The target was a YgiT-type zinc finger protein from Bacillales, possibly a single domain of it: MLLAERQKKQRVETPCRCGSNASLQIGTVEHLVGKSQILIHNIPHYYCSFCGRKSYDINMKVTPFLKIAYKRGLKEFDWNQKDSLL

The starting binder was a nanobody (VHH): QVQLQESGGGLVQPGGSLRLSCAASGDITDNYNMGWYRQAPGHQRELVAVKRVGLPPKYTESVKGRFTISRDNARKMVYLQMNSLKPEDTAVYYCNALSGIMKEGDGENIDYWGQGTQVTVSS

Modelled complex:
Amino acid sequence: MLLAERQKKQRVETPCRCGSNASLQIGTVEHLVGKSQILIHNIPHYYCSFCGRKSYDINMKVTPFLKIAYKRGLKEFDWNQKDSLL
Amino acid sequence: QVQLQESGGGLVQPGGSLRLSCAASGDITDNYNMGWYRQAPGHQRELVAVKRVGLPPKYTESVKGRFTISRDNARKMVYLQMNSLKPEDTAVYYCNALSGIMKEGDGENIDYWGQGTQVTVSS
């Protein structure tokens, strides 16, 4: 059993609920939290070019950081610096 | 916050035509991707056609050349013109409005659905 074969790779594509595939990209995603809109910059996410749906990998824990940002009154943060919110 | 109401379904013979309408109300903007989905008994809901903001419409392969999606932003209406109907087109048709904003906690876009309109194609 090779260690290199056990490296977890982020999936390049994931099925979209529209029946097509969504592709991995990195960019800014807008979220609605309560009545506030919060931007997360540089966040990996899937985008379906067919229907326009976005999604996150099931193993990403985005919600806790959105809740912290909302409680602190932030309107945006960088995903690469998310641990500074903790 | 957005309500969608479909109309125009019915019973039609093979080869016939129907025009479905979707009336949108509430906090809907021109920045929503508007689409039609359908669900036949025993099948999963599938995308039929979508009008993406700033892009040409897209269609599932089985309806290309027969169905046309169009949008009237002034009237907040979306239409699906369905020509050359086949028995396989029989389904409940749903209008969908998809925003570019992700819903907290779920990691999915905010979207809205209508209640559906039945289309039945039989001889």
């Amino acid at each position: 059993m090779l260690l290199a074969e056990r490296q977890k790779k982020q999936r390049v594509e994931t099925p979209c609920r529209c029946g097509s595939n969504a592709s991995l990209q990195i960019g800014t995603v807008e979220h609605l939290v309560g009545k506030s809109q919060i931007l997360i910059h540089n966040i990996p996410h899937y985008y379906c070019s067919f229907c326009g749906r976005k999604s996150y990998d099931i193993n990403m824990k985005v919600t806790p950081f959105l809740k912290i940002a909302y409680k602190r009154g932030l309107k945006e943060f960088d995903w690469n610096q998310k641990d500074s919110l903790l | 916050q957005v309500q969608l109401q479909e109309s125009g379904g019915g019973l039609v013979q093979p080869g016939g035509s129907l025009r479905l309408s979707c009336a949108a109300s509430g906090d809907i903007t021109d920045n929503y991707n508007m689409g039609w989905y359908r669900q036949a008994p025993g099948h999963q809901r599938e995308l039929v056609a979508v009008k993406r903001v700033g892009l040409p419409p897209k269609y599932t392969e089985s309806v290309k050349g027969r169905f046309t999606i169009s949008r009237d932003n002034a009237r907040k209406m979306v239409y699906l013109q369905m020509n050359s109907l086949k028995p396989e087109d029989t389904a409940v048709y749903y209008c969908n409005a998809l925003s570019g904003i992700m819903k907290e906690g779920d990691g999915e876009n905010i979207d809205y659905w209508g209640q559906g309109t039945q289309v039945t194609v039989s001889s």

The site had two neighbouring parts. The nanobody's long CDR3 loop lay along the target strand running from Val29 to Val33 and reached across to target Arg53 and Lys54. Its framework, CDR1 and CDR2 faced target loops bearing Cys18, Ser49, Phe50 and Cys51. Residues are numbered sequentially along each chain, not by an antibody scheme.

All structures and binding effects described here were predicted by computation, not measured in a laboratory. Each variant was made from, and compared with, the working design, meaning the best one found up to that point. Mutations are always in the binder.

The first variant combined Ile101Val and Glu104Asp in CDR3. Ile101 had rested against target Glu30, His31 and Leu32, while Glu104 had touched target Val33 and formed a backbone hydrogen bond with target Leu32. The variant ranked lower than the starting design. Both shorter residues only grazed the target, and the backbone bonds from binder positions 102 and 104 to the strand disappeared. Trimming these side chains probably loosened the loop's alignment with the strand.

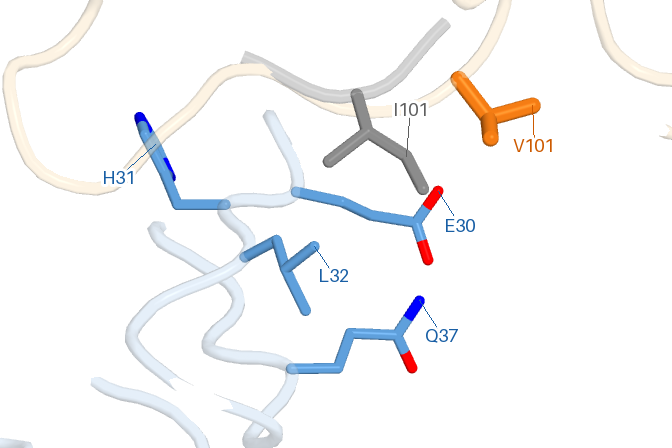
Ile101Val beside target Glu30, His31, Leu32 and Gln37, with the old side chain gray, the new one orange and target residues blue. In every panel, a dashed line is a polar contact in that particular model; the text goes by what most predictions agree on, which may be fewer bonds.

Leu98Asn and Asp111Tyr came next, also in CDR3. Leu98 had lain against target Gly52 and Arg53, and Asp111 had formed a salt bridge with that arginine. Predicted binding was far worse. Asn98 hydrogen-bonded to the backbone of target Cys51, and Tyr111 leaned on the arginine without balancing its charge. Losing both a nonpolar contact and a charge partner around one target residue was a likely cause.

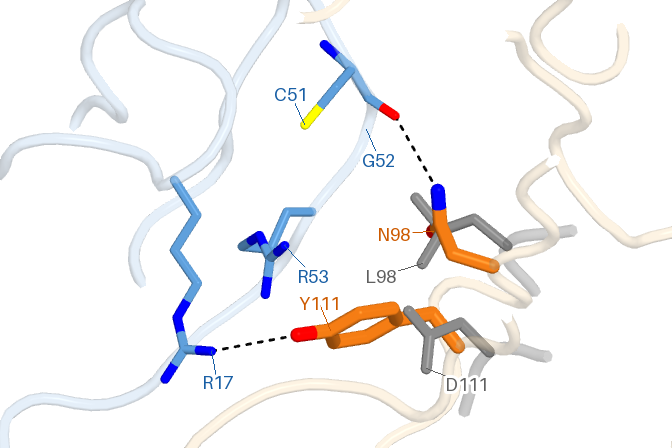
Leu98Asn and Asp111Tyr with target Arg17, Cys51, Gly52 and Arg53.

Ile110Pro changed a CDR3 residue that had touched target Leu32. It scored below the working design. The proline found no lasting contact, and neighbouring Asn109 slipped away from target Arg53. Proline restricts the backbone, so it may have altered the loop's shape as well as removing a hydrophobic contact.

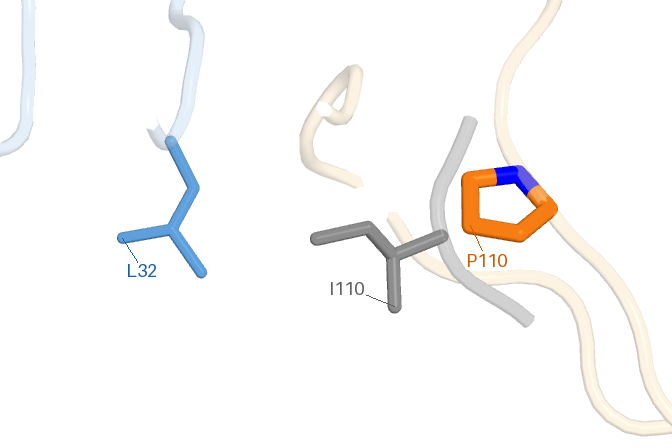
Ile110Pro with target Leu32.

One position earlier, Asn109Arg replaced a residue that had nestled against target Arg53 and Lys54 and hydrogen-bonded to the lysine's backbone. This variant ranked far lower. The arginine could not be placed reliably, so its contacts were unknown. A long, positive side chain would plausibly fit badly beside two positive target residues.

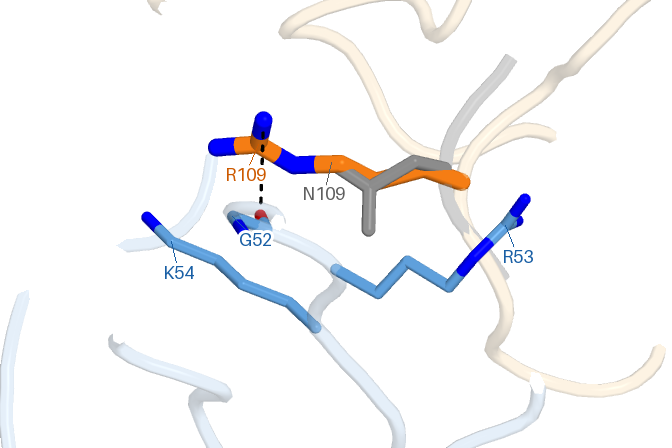
Asn109Arg with target Gly52, Arg53 and Lys54.

Val50Leu was paired with Leu98Ile. Val50, in CDR2, had only brushed target Phe50, while Leu98 had covered target Gly52 and Arg53. The pair was predicted to bind worse. Both new side chains met target Cys51, but Ile98 left target Gly52, and the framework's Tyr37 and Leu47 lost touch with target Cys18. Extra bulk at position 50 may have held the framework away, although the change at 98 could also have been responsible.

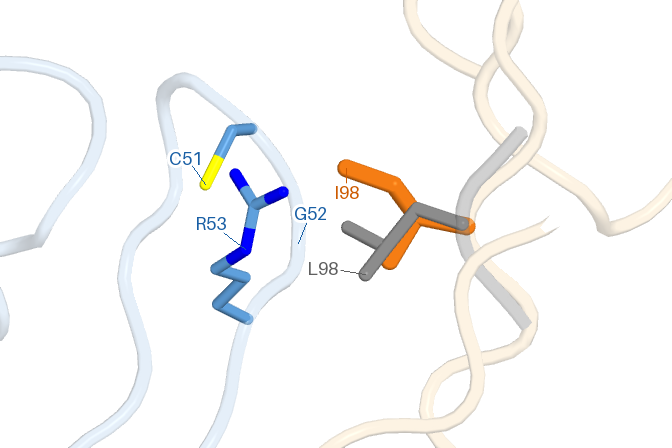
Leu98Ile with target Cys51, Gly52 and Arg53.

Asn96Arg and Gly107Leu altered two CDR3 residues with only faint contacts, Asn96 to target Arg53 and Gly107 to target Lys54, Ser55 and Tyr56. The result scored below the working design. Leu107 settled against target Tyr56, but Arg96 brought a positive charge close to target Arg53, which lost its hydrogen bond from binder Tyr37. Repulsion may have outweighed the new contact.

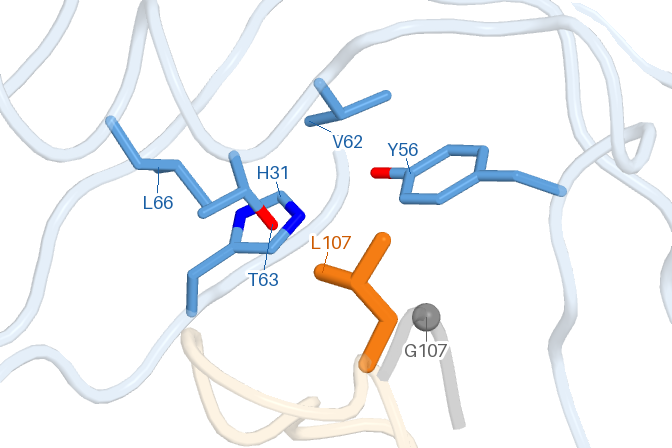
Gly107Leu with target His31, Tyr56, Val62, Thr63 and Leu66.

Leu98Ile and Ile110Pro were then tried together, replacing the residues that had met target Gly52 and Arg53, and target Leu32, respectively. The combination ranked lower. As before, Ile98 traded target Gly52 for Cys51, and Pro110 had no stable partner. New bonds appeared elsewhere, including a salt bridge from binder Asp111 to target Arg17, but did not compensate. The proline had been unfavorable alone and might account for the decline.

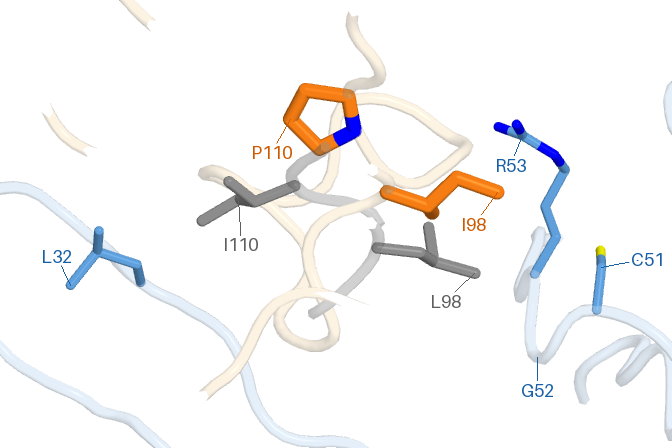
Leu98Ile and Ile110Pro with target Leu32, Cys51, Gly52 and Arg53.

Leu98Arg with Ile101Val changed the leucine over target Gly52 and Arg53 and the isoleucine along target Glu30 to Leu32. Modelled binding fell sharply. This time Val101 kept the strand contacts. Arg98 hydrogen-bonded to the backbone of target Cys51 but crowded target Arg53 with a like charge, and that arginine lost its bonds to binder Asp111 and Tyr37. The added charge was therefore the stronger suspect.

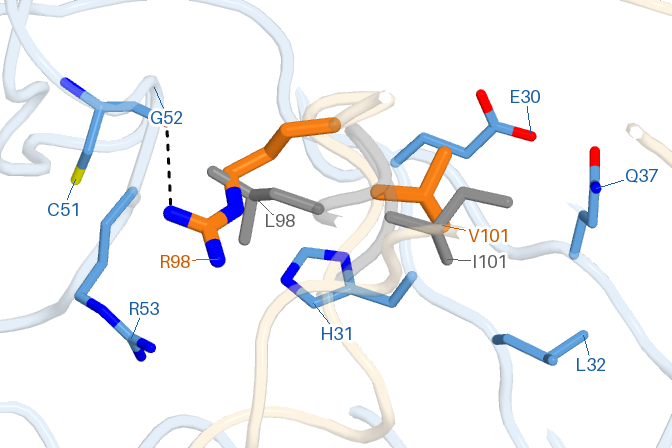
Ile101Val and Leu98Arg with target Glu30 to Leu32, Gln37 and Cys51 to Arg53.

Tyr59Ala in CDR2 accompanied Asn96Thr in CDR3. Tyr59 had made only glancing contact with target Phe50, as had Asn96 with target Arg53. The variant ranked about level with the working design, which was retained. Ala59 still skimmed the phenylalanine, Thr96 had no regular partner, and a few contacts elsewhere were exchanged. Neither original side chain appeared to contribute much.

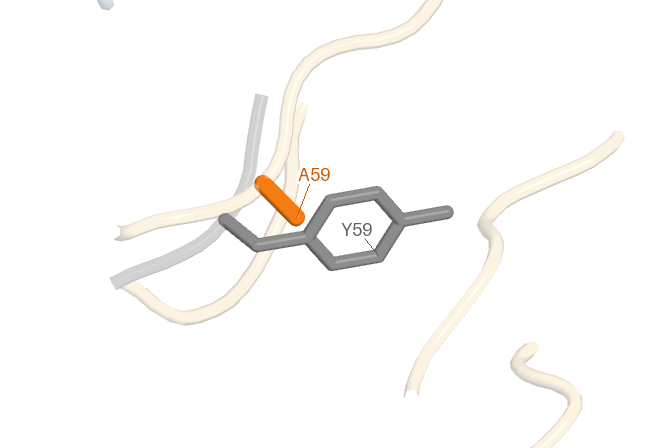
Tyr59Ala, with no target residue near enough to be drawn.

Asp111Arg reversed the charge of the residue that had formed a salt bridge with target Arg53. It was predicted to bind worse. The two arginines now sat close together, and the target's lost its contacts with binder Tyr37 and Leu98. Binder Glu108 took up a salt bridge to it, which may have softened the loss of the aspartate.

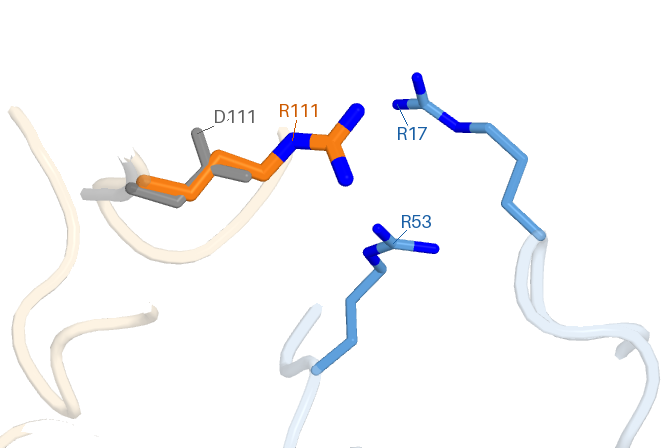
Asp111Arg with target Arg17 and Arg53.

Val50Ala shortened the CDR2 residue that had lightly touched target Phe50. This variant ranked higher and became the working design. The alanine itself only skimmed target Phe50 and Cys51, but binder Leu47 and Arg52 both gained contact with the cysteine, and Arg52 also settled against target Ser49. Binder Asn33 gave up its hydrogen bond to the cysteine's backbone. A smaller side chain probably let its neighbours approach the target loop, a reading consistent with the earlier leucine variant.

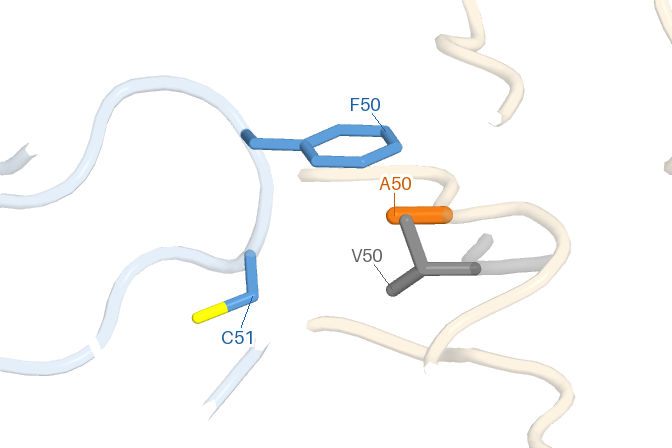
Val50Ala with target Phe50 and Cys51.

With Ala50 in place, Glu104Pro and Gly107Lys were introduced. Glu104 had shared a backbone hydrogen bond with target Leu32, whereas Gly107 had no consistent contact. The variant scored below the new working design. Lys107 bonded to the backbone of target Tyr56 and Met60 and lay against target Ile58. Pro104 touched target Val33, Thr63 and Leu66, but the bond to the strand was gone. Proline has no backbone NH to donate, and that loss may have outweighed the added contacts.

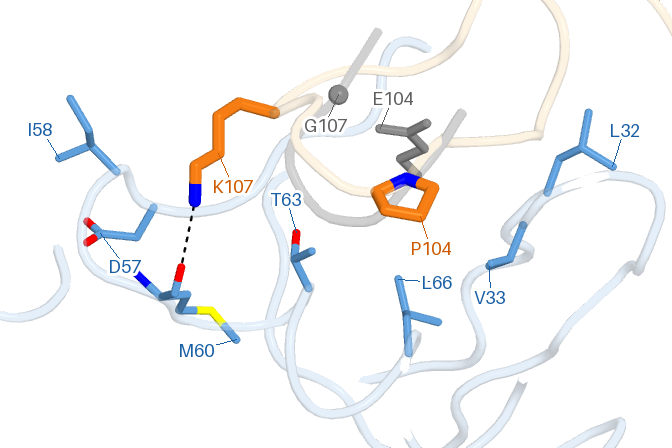
Glu104Pro and Gly107Lys with target Leu32, Val33, Ile58, Met60, Thr63 and Leu66.

Ile110Met exchanged one hydrophobic side chain for another at the position touching target Leu32. It ranked lower. Methionine touched the same leucine and nothing else shifted, so the contacts did not explain the result. Taken with the proline variants, it suggested that isoleucine's branched shape might help support the loop.

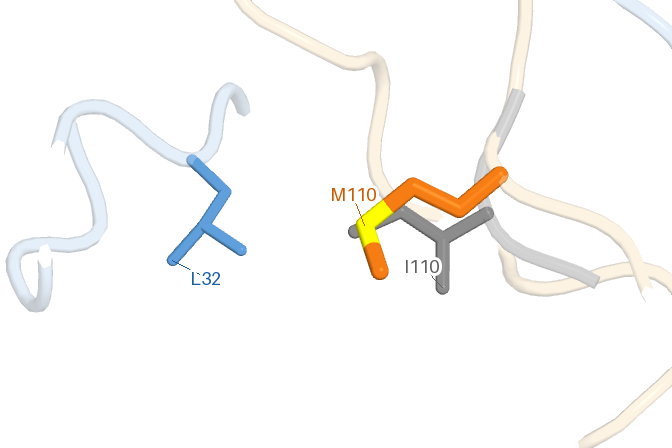
Ile110Met with target Leu32.

Gly105Ala and Asn109Asp followed. Gly105 had lain loosely near target His31, Tyr56, Val62, Thr63 and Leu66, and Asn109 had held target Arg53 and Lys54. Predicted binding was essentially unchanged, and neither mutation was kept. Ala105 merely brushed target Thr63, while Asp109 reproduced the asparagine's contacts, including the hydrogen bond to the lysine's backbone. Position 109 seemed to accept a compact polar residue, with no evident reward for negative charge.

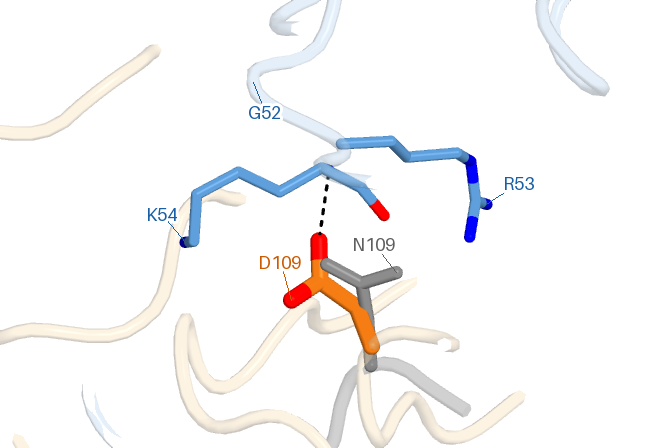
Asn109Asp with target Gly52, Arg53 and Lys54.

Asp111Thr put a small neutral residue in place of the salt-bridge partner of target Arg53. The variant scored far below the working design. Threonine still hydrogen-bonded to the arginine, but the charge pairing was lost, as was the bond from binder Tyr37. Every replacement of Asp111 had now fared poorly, which pointed to a need for its negative charge. Charge alone did not explain why threonine cost more than arginine, though the two were tested on different working designs.

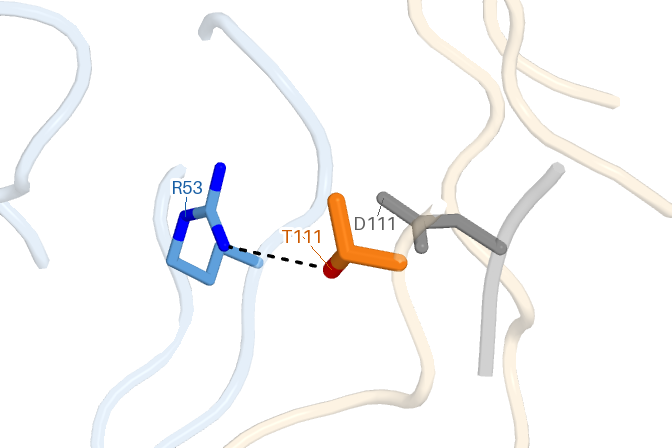
Asp111Thr with target Arg53.

Gly107Lys returned, now with Met102Ile. Gly107 had no steady partner, while Met102 had touched target Val29, Lys54 and Tyr56 and made backbone bonds to target Glu30 and Leu32. The pair was predicted to bind better, and both mutations entered the working design. Ile102 kept those backbone bonds and sat among target Val29, His31 and Tyr56. Lys107 lay along target Ile58 and bonded to the backbone of target Tyr56, Ile58 and Met60, although binder Ile110 left target Leu32. Isoleucine favors strand conformations, and the lysine probably added an anchor, but neither was tested alone.

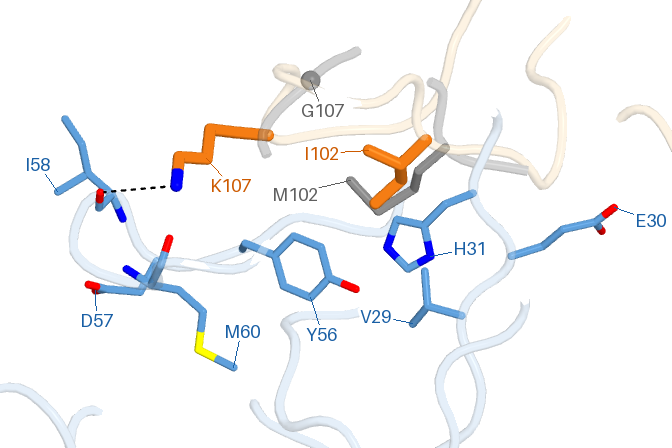
Met102Ile and Gly107Lys with target Val29 to His31, Tyr56 to Ile58 and Met60.

Gly100Asn and Ile101Leu changed adjacent CDR3 residues. Gly100 had scarcely reached target Glu30, and Ile101 had rested on target Glu30, His31 and Leu32. This variant ranked higher and was adopted as the working design. Asn100 hydrogen-bonded to the glutamate, while Leu101 kept target Glu30 and Leu32 and exchanged His31 for Gln37. A neutral hydrogen-bond donor suits an acidic partner, and leucine preserved the hydrophobic bulk, so either could have supplied the gain.

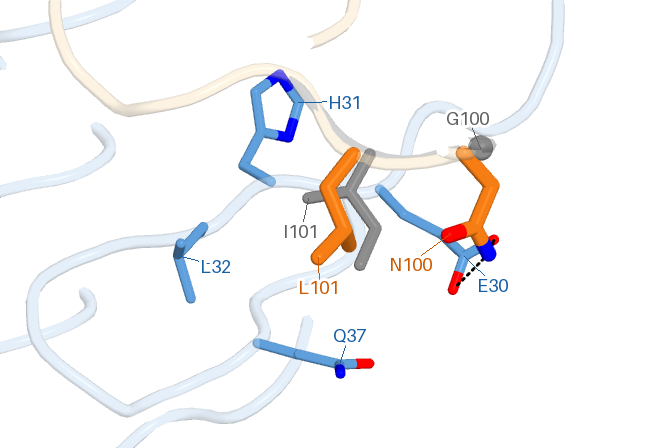
Ile101Leu and Gly100Asn with target Glu30, His31, Leu32 and Gln37.

Leu98Ala and Ile102Val shortened two hydrophobic residues. Leu98 had covered target Gly52 and Arg53, and Ile102 had touched target Val29, His31 and Tyr56. Together they ranked far lower. Ala98 no longer held any contact, and Val102 kept its backbone bonds and target His31 but lost the valine and tyrosine. Several contacts to target Ser49, Phe50 and Cys51 also vanished. The smaller side chains likely left gaps in both parts of the site.

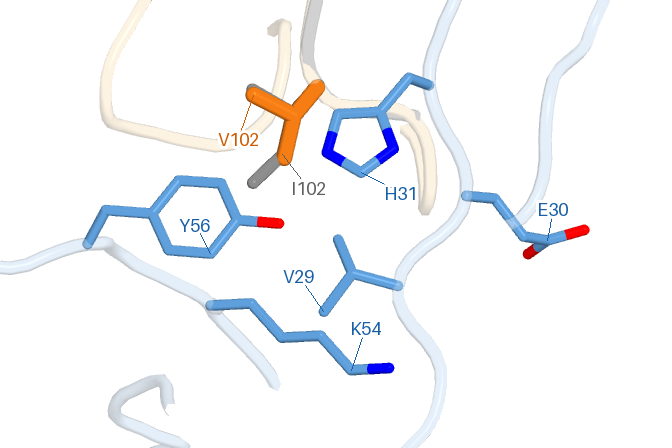
Ile102Val with target Val29, Glu30, His31, Lys54 and Tyr56.

Leu98Lys and Asn100Asp placed charges where the leucine had met target Gly52 and Arg53 and the asparagine had bonded to target Glu30. The variant was predicted to bind far worse. Lys98 kept the leucine's contacts and added target Cys51, and Asp100 formed a salt bridge with target Lys54. However, each sat beside a like charge, Lys98 by target Arg53 and Asp100 by target Glu30. Those repulsions probably outweighed the new contacts.

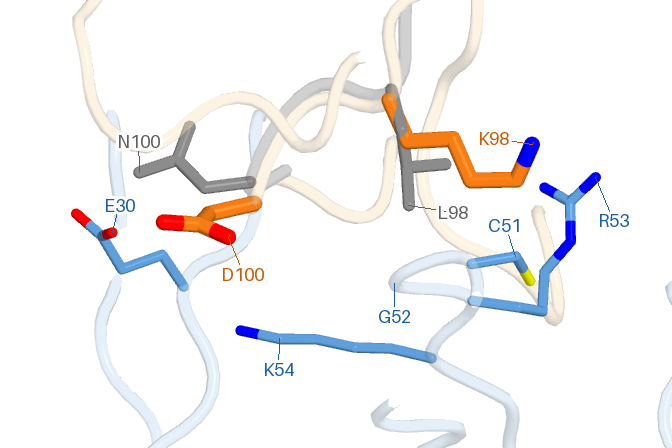
Leu98Lys and Asn100Asp with target Glu30 and Cys51 to Lys54.

The best design overall carried Val50Ala, Gly100Asn, Ile101Leu, Met102Ile and Gly107Lys. It ranked far higher than the starting nanobody, and its interface was predicted with confidence.

Its sequence was: QVQLQESGGGLVQPGGSLRLSCAASGDITDNYNMGWYRQAPGHQRELVAAKRVGLPPKYTESVKGRFTISRDNARKMVYLQMNSLKPEDTAVYYCNALSNLIKEGDKENIDYWGQGTQVTVSS

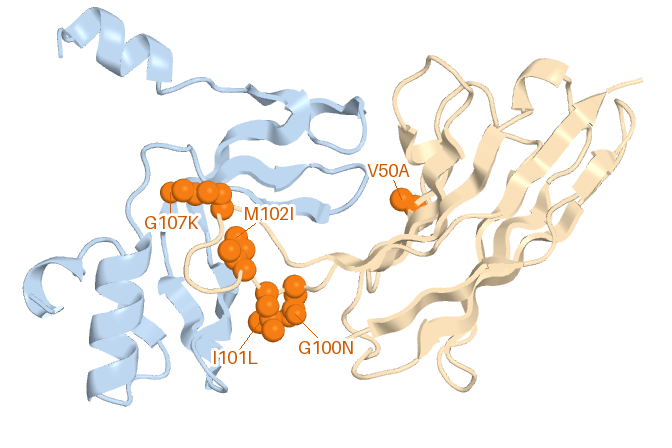
The whole final complex, with the target pale blue, the binder pale orange and the side chains that differ from the start as orange spheres.

Along the target's Val29 to Val33 strand, the predictions favored a CDR3 that kept its backbone bonds through binder positions 102 and 104. That stretch was best served by a neutral donor at 100 facing target Glu30, full-sized hydrophobic residues at 101 and 102, and glutamate at 104, which finally reached target Lys67. Lysine at 107 extended the interface to the backbone of target Tyr56, Ile58 and Met60. Most of these preferences came from paired mutations, so their individual weights remained uncertain.

Around target Arg53, the predictions favored leucine at binder position 98, a compact polar residue at 109, isoleucine at 110 and aspartate at 111, with Asp111 and Glu108 pairing with target Arg17 and Arg53. Against target Phe50 and Cys51, they favored a small residue at 50, with binder Leu47 and Arg52 making the close contacts. They disfavored positive charges near target Arg53, a negative charge beside target Glu30, proline at 104 or 110, and shortening the hydrophobic side chains of CDR3.